How does a small protein recognize a largely helical surface where greasy side chains, charged groups and exposed backbone lie side by side? Each needs a different kind of partner, and any polar group that is buried must be repaid for the water it loses. That was the problem posed to a nanobody by our target, a DUF4878 domain-containing protein from an unclassified Prevotella. Every structure and outcome here was predicted by a model, and none was measured.

The target sequence was: MSIIGCQESEETKIKDCIMSFGKAFFNYNMKETLGLCTPESKKHIAYLSSIITEDDLSILKSNPEEAQIEIKNIQMSSGDTSCITTIEIDNWLSIYSIDNPGKFINRRTLTLKLVKRNGKWLVDFRKEDLPQNEKSNPD

The starting nanobody was: EVQLVESGGGLVQAGGSLRLFCAASGFTPGILFQAWLRQAPGKRREWVALIVDDGRTAYADSVKDRFTISRDNAKNTVSLQMNSLKPEDTAIYFCARFEDPVHKLWGQGTQVTVSS

The two are predicted to dock like this:
């Protein structure tokens, strides 16, 4: 029996966490999202859940495709207890306010921080990671 | 169908206190998040406070240290203690209960009016 075959590399564990979090969070599976982030993150996830409206849900149902996530970069801290990842999200309904309908974003690059807690990689989701009103530049 | 009913609103002078309550009219299983929001006339709705199933809370900056959200699971109620009230706290206050964003229960609201 191969002992090596029963263990995953740290990089694989980190990528799995990022992809699982990304699929859950950007597609608004909030219960699953909470299981993939630190306890300190819970209030920010709860806030986001509280501002989603029936109008936002109707907009989500109008698009048959889920948000897609691609890992672009992973930068480890010294000591290998945290990392920063850059991800690209396609087809995301960005919901930032209870009074404004969500807006589809074709492509967005975001950074997320992960930390290792008790042998498990978790997203450290902070207030600044919440969706924000997209710039209304005349671009 | 289960409905949420807010109570405890009313007229109060600035600096005063009120306690709002949110009760369910029936069984509400699987509650993960409970929240208070408010809307003043001619203004956008504003998130006020939330409580998560593990007891963690969060507050809008405008009410932090003046408002306290709490729950009583035995009575199936959530409350909002509002101290040091200001005229800008005047609004209709709504409660919500949900596990995920698809299946939220909303109340019809209770008016809070703070006179100067």
């Amino acid at each position: 029996m191969s002992i090596i075959g029963c263990q995953e590399s740290e990089e694989t564990k980190i990528k799995d966490c990022i992809m699982s979090f990304g699929k859950a969070f950007f597609n608004y599976n909030m219960k699953e999202t909470l299981g993939l982030c630190t306890p300190e993150s819970k209030k920010h996830i709860a806030y986001l859940s509280s501002i989603i409206t029936e109008d936002d849900l109707s907009i989500l149902k109008s698009n048959p495709e889920e948000a897609q996530i691609e890992i672009k970069n992973i930068q480890m801290s010294s000591g290998d207890t945290s990392c920063i990842t850059t991800i690209e999200i396609d087809n995301w309904l960005s919901i930032y306010s209870i009074d404004n309908p969500g807006k589809f974003i074709n492509r967005r690059t975001l950074t997320l921080k992960l930390v290792k807690r008790n042998g498990k990689w978790l997203v450290d989701f902070r207030k600044e990671d919440l969706p924000q009103n997209e710039k209304s530049n005349p671009d | 169908e289960v409905q949420l009913v807010e109570s405890g609103g009313g007229l109060v002078q600035a600096g005063g206190s009120l306690r709002l309550f949110c009760a369910a009219s029936g069984f509400t299983p699987g509650i993960l998040f409970q929240a208070w929001l408010r809307q003043a006339p001619g203004k956008r709705r504003e998130w006020v406070a939330l409580i998560v199933d593990d007891g963690r809370t969060a507050y809008a900056d405008s009410v932090k240290d003046r408002f306290t959200i709490s729950r009583d699971n035995a009575k199936n109620t959530v409350s909002l203690q509002m101290n040091s009230l200001k005229p800008e706290d005047t609004a209709i206050y709504f409660c919500a209960r949900f596990e995920d964003p698809v299946h939220k229960l909303w109340g019809q609201g209770t008016q809070v009016t703070v006179s100067s």

Numbering runs sequentially along each chain, with no antibody scheme. Each variant was made from the template, meaning the best design up to that point.

We begin in the binder's CDR2 with p.Arg56Val. The arginine lay against target Pro39 and hydrogen-bonded to its backbone. Relative to the template, the edit gave a roughly equivalent predicted binder and was not kept. Valine touched target Lys43 instead, and binder Arg44 gained a salt bridge to target Asp99, so gains and losses may have cancelled.

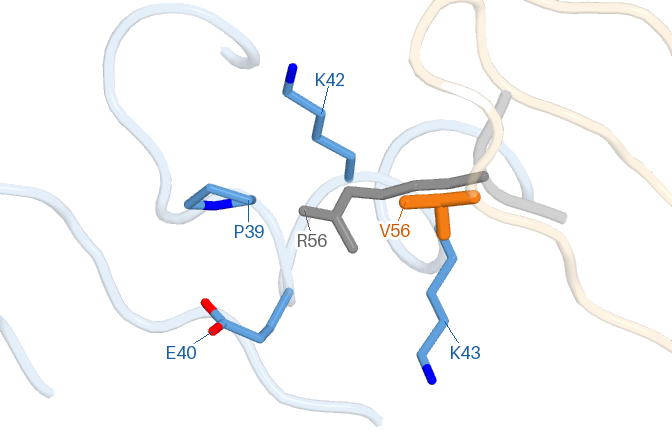
The p.Arg56Val edit, with the old side chain in gray, the new one in orange, and target Pro39, Glu40, Lys42 and Lys43 in blue. Each close-up shows one of several predicted models, with close polar atoms joined by dashes; the description keeps to bonds found in a majority of the models.

The edit p.Arg56Asp replaced that same arginine at target Pro39. Per the model, it greatly enhanced recognition, and this variant became the template. The aspartate rested against target Lys43 and formed a salt bridge with it, although binder Glu99 lost its bridge to target Lys31. Since valine had also removed the positive charge, the gain probably came from adding a negative one.

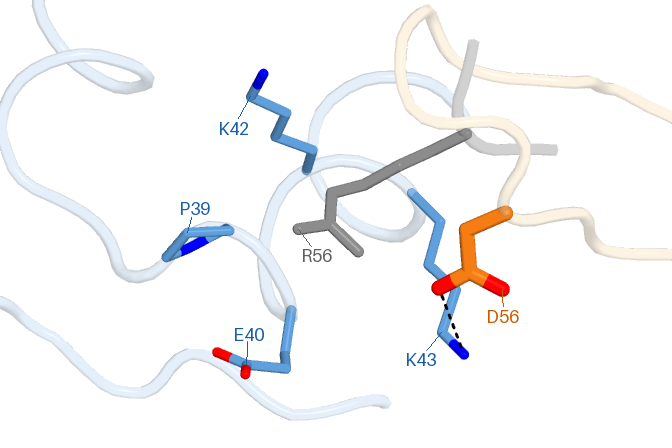
The p.Arg56Asp edit beside target Pro39, Glu40, Lys42 and Lys43.

Also in CDR2, p.Leu50Val shortened a leucine that touched target Lys43, Ala46 and Tyr47. Carrying it, the binder was expected to attach less firmly, and the template stood. Valine reached only Ala46 of these, suggesting that hydrophobicity without length was not enough.

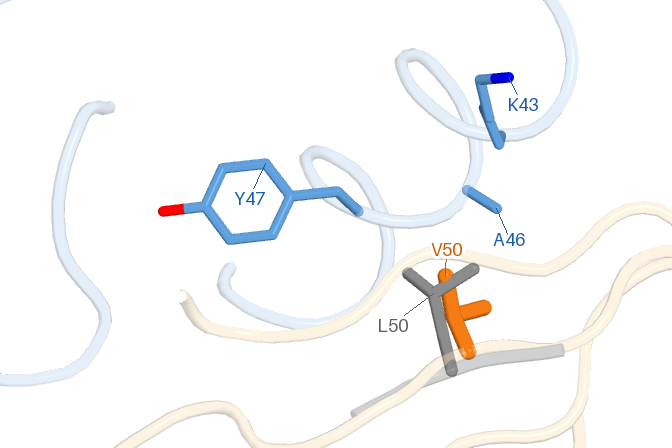
The p.Leu50Val edit with target Lys43, Ala46 and Tyr47.

In CDR3, p.Pro101Thr replaced a proline nestled against target Met30 and Ile52. The modelled complex was likely looser than the template's, so proline stayed. Threonine kept target Ile52 and hydrogen-bonded to the backbone of target Tyr28, but lost Met30. The new bond apparently did not repay the lost packing or the ring's rigidity.

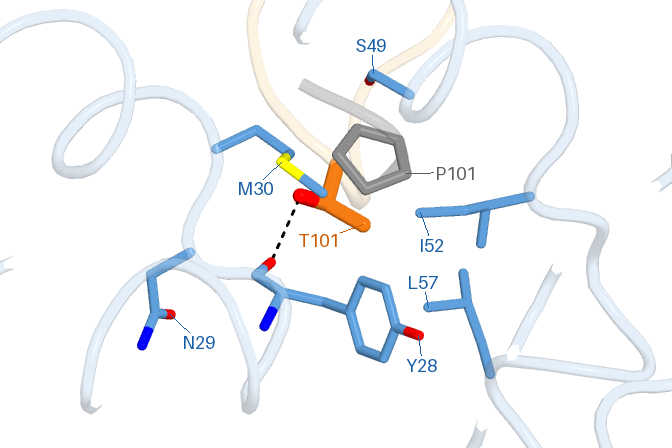
The p.Pro101Thr edit near target Tyr28, Met30 and Ile52.

With p.Pro101Arg, the proline on target Met30 and Ile52 gave way to a long, charged side chain. This was predicted to be unfavorable for binding and was dropped. Arginine left both partners, leaning on target Tyr28 and bonding to the backbone of target Asn27. Again, a compact nonpolar ring seemed to suit the spot better than a hydrogen-bond donor.

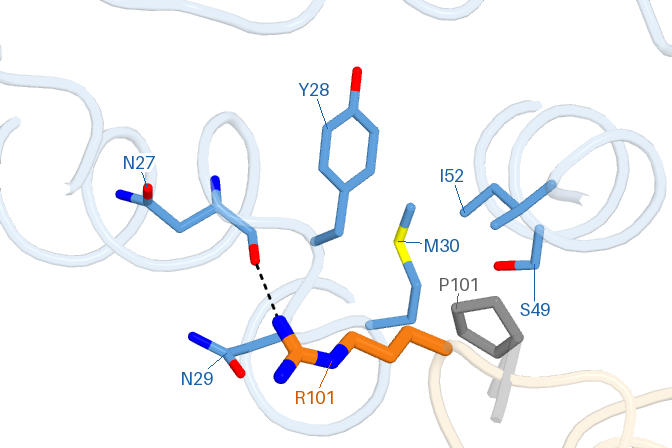
The p.Pro101Arg edit near target Asn27, Tyr28, Met30 and Ile52.

The edit p.Phe98Tyr added a hydroxyl to a CDR3 ring lying across target Ala46, Ser49 and Ser50. In predicted binding, it was a step backward from the template. Tyrosine retained those contacts and added a hydrogen bond to the backbone of target Ala46, so the contacts did not explain the result. Stripping water from the hydroxyl may have cost more than the bond returned.

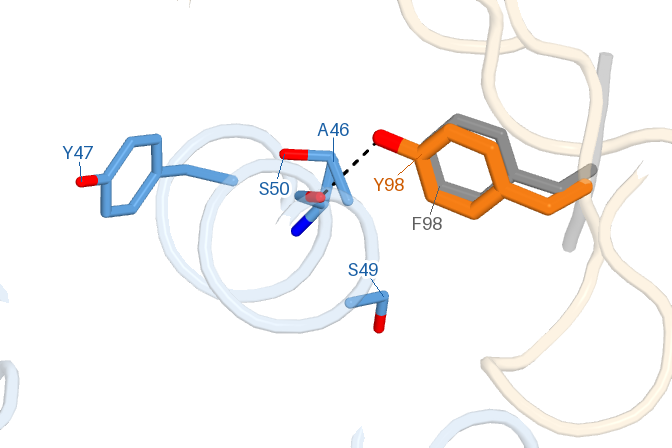
The p.Phe98Tyr edit with target Ala46, Tyr47, Ser49 and Ser50.

Further along CDR3, p.Lys104Tyr replaced a lysine that hydrogen-bonded to the backbone of target Ser49, Ser50 and Ile52. It made a far poorer predicted binder than the template. Tyrosine touched target Ser50 and Ile52 but bonded only to Ser50, the binder shifted, and its Asp56 lost the salt bridge. A phenol probably could not replace an ammonium group gathering backbone carbonyls around itself.

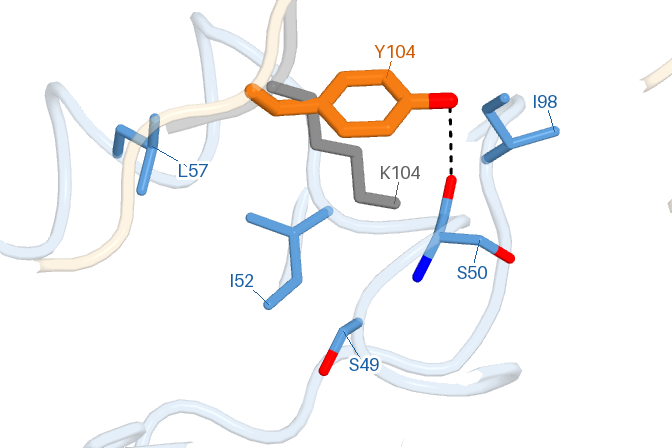
The p.Lys104Tyr edit near target Ser49, Ser50 and Ile52, with the old binder laid onto the new pose.

Then p.Glu99Gly removed a CDR3 side chain that only grazed target Met30, Lys31 and Leu34. Per the model, this probably impaired recognition, and glutamate stayed. Glycine made no lasting contact, and the binder moved, its Trp47 and Leu50 losing target Tyr47. Perhaps glycine's flexibility unsettled the loop, which would let even a peripheral residue matter.

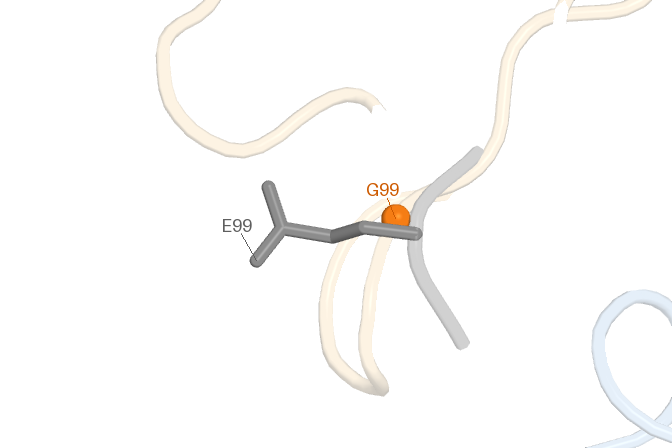
The p.Glu99Gly edit, with the old binder laid onto the new pose and no target residue near enough to draw.

The edit p.Lys104Met put an uncharged chain of similar shape in place of the lysine bonded to the target backbone. With it, the binder was expected to attach much less firmly than the template. Methionine rested on target Ser50 with none of those hydrogen bonds, and the binder changed position. That pointed to the charged tip as lysine's useful part.

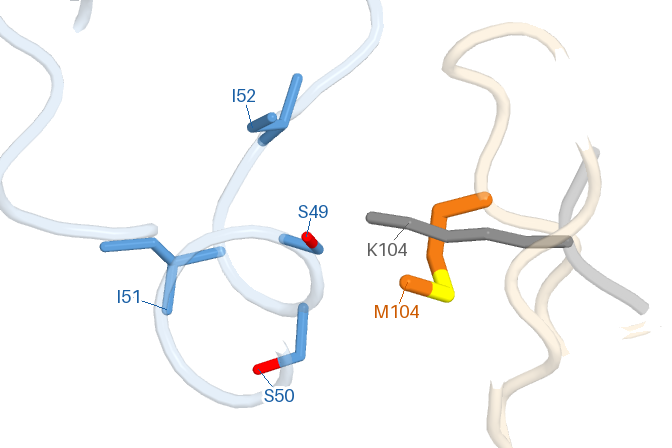
The p.Lys104Met edit with target Ser49, Ser50, Ile51 and Ile52.

Nearby, p.Val102Leu enlarged a CDR3 valine that touched target Leu57. The computed complex was likely looser, so valine stayed. Leucine met the same partner, while binder Asp56 lost its packing against target Lys43 and other contacts appeared. These mixed changes offered no clear explanation.

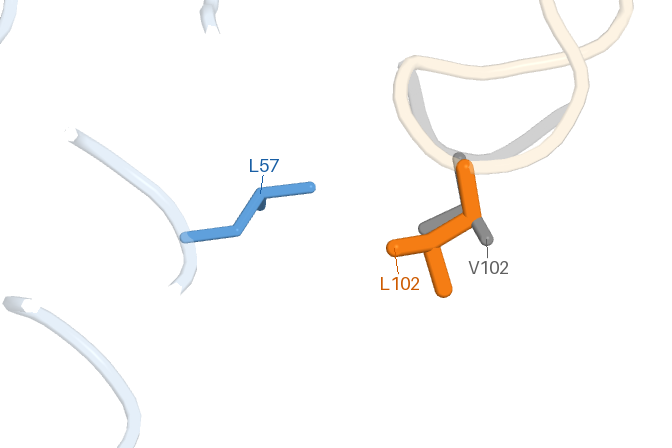
The p.Val102Leu edit beside target Leu57.

Back in CDR2, p.Leu50Phe set an aromatic ring where leucine spanned target Lys43, Ala46 and Tyr47. It was predicted to be strongly unfavorable and was discarded. The ring gained target Lys42 but lost Tyr47, the pose changed, and binder Asp53 lost its salt bridge to that lysine. The ring was plausibly too bulky for leucine's place.

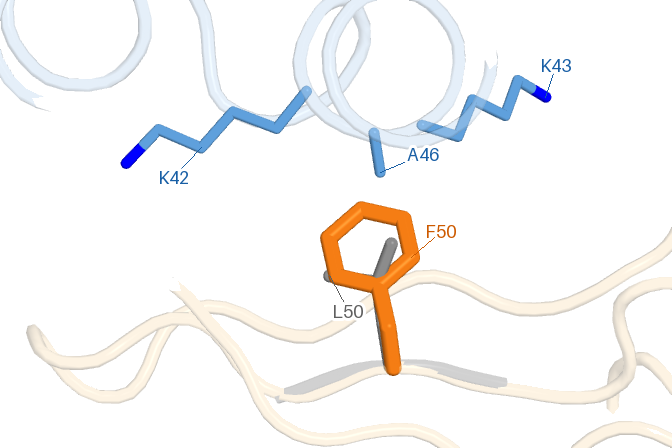
The p.Leu50Phe edit with target Lys42, Lys43 and Ala46, the old binder laid onto the new pose.

The edit p.Asp56Asn swapped the carboxylate paired with target Lys43 for an amide. In modelled binding, this was a long step backward, and aspartate stayed. Asparagine lost the salt bridge and merely brushed target Pro39. Because these side chains are nearly the same size, the comparison argued that charge was what counted.

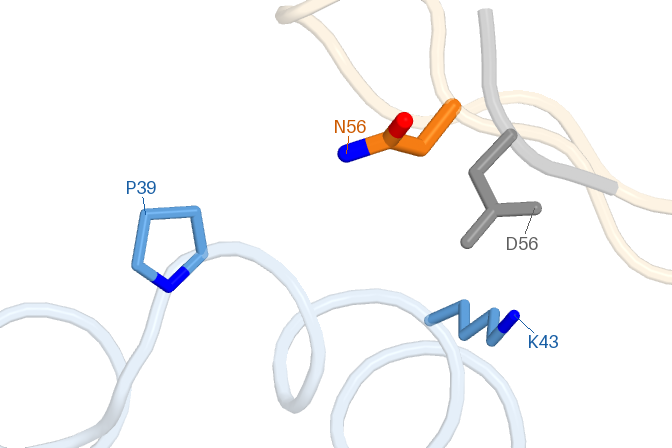
The p.Asp56Asn edit with target Pro39 and Lys43.

With p.Leu50Ser, a small polar residue replaced the leucine on target Lys43, Ala46 and Tyr47. The result was a poorer predicted binder than the template. The new serine kept target Ala46 and hydrogen-bonded to target Ser50, but neighboring CDR2 residues lost contacts with target Lys42 and Lys43. Like valine and phenylalanine, it missed target Tyr47, suggesting that leucine's particular reach mattered.

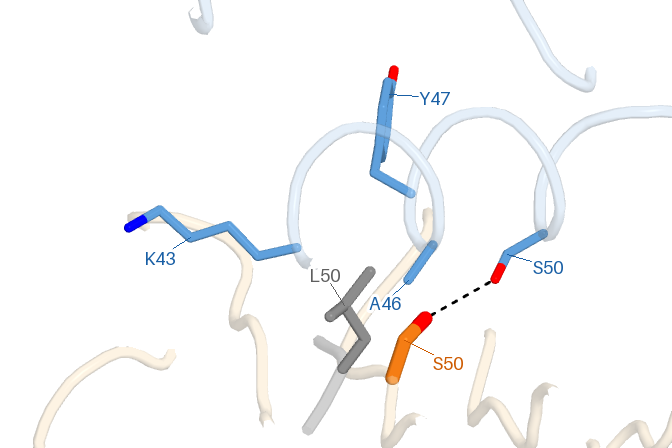
The p.Leu50Ser edit with target Lys43, Ala46, Tyr47 and Ser50.

In CDR3, p.Lys104Leu put a branched hydrocarbon where lysine bonded to the backbone of target Ser49, Ser50 and Ile52. Per the model, it severely impaired recognition, and lysine stayed. Leucine scarcely reached target Ile52, and binder Asp56 lost its salt bridge. As with tyrosine and methionine, the missing backbone bonds were the likely cause.

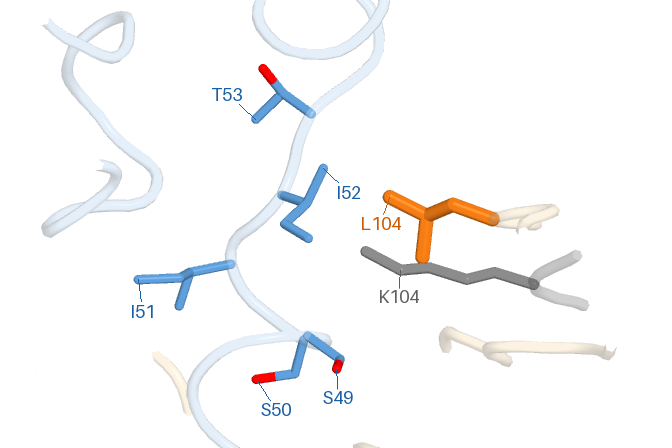
The p.Lys104Leu edit with target Ser49, Ser50, Ile51, Ile52 and Thr53.

The edit p.Ala58Leu extended a CDR2 alanine that had no consistent target contact in the template. Carrying it, the binder was expected to attach more firmly, and this variant became the template. Leucine reached target Lys43 and Tyr47. Elsewhere, binder Phe33, Leu37 and Arg44 gained contacts with target Lys42, Ile98 and Asn100, respectively. The larger side chain probably filled unused space and widened the nonpolar patch around binder Leu50.

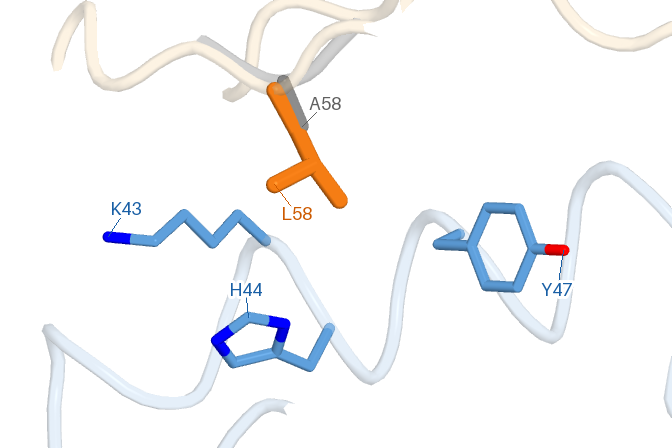
The p.Ala58Leu edit with target Lys43, His44 and Tyr47.

The best design overall carried p.Arg56Asp and p.Ala58Leu. It was predicted to bind far better than the starting nanobody, with a confidently modelled interface.

Its sequence was: EVQLVESGGGLVQAGGSLRLFCAASGFTPGILFQAWLRQAPGKRREWVALIVDDGDTLYADSVKDRFTISRDNAKNTVSLQMNSLKPEDTAIYFCARFEDPVHKLWGQGTQVTVSS

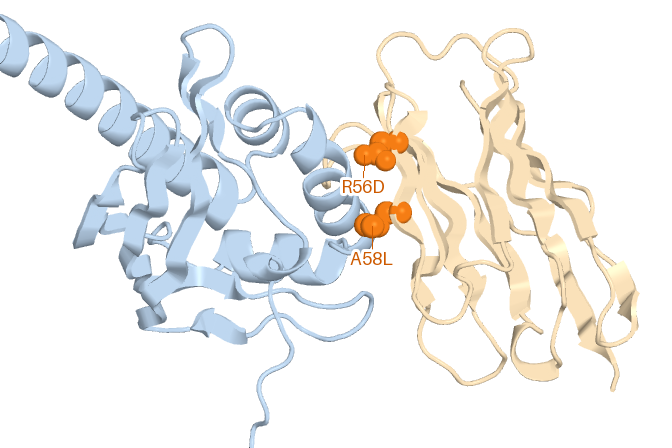
The whole final complex, with the target in pale blue, the binder in pale orange, and the side chains from p.Arg56Asp and p.Ala58Leu as orange spheres.

So what did this target want? The predictions favored two charged anchors on the binder: a carboxylate at position 56 facing target Lys43, and a lysine at 104 bonding to the backbone of target Ser49, Ser50 and Ile52. Around these they favored closely fitted nonpolar side chains, with leucines at 50 and 58 against target Lys43 and Tyr47, phenylalanine at 98, proline at 101 and valine at 102. Binder Arg45, Asp53 and Asp61 added salt bridges to target Asp99, Lys42 and Lys127, though no edit tested them. The predictions argued against neutralizing either anchor, resizing binder Leu50, enlarging binder Val102, placing glycine at 99, or trading a well-fitted nonpolar side chain for an extra hydrogen bond.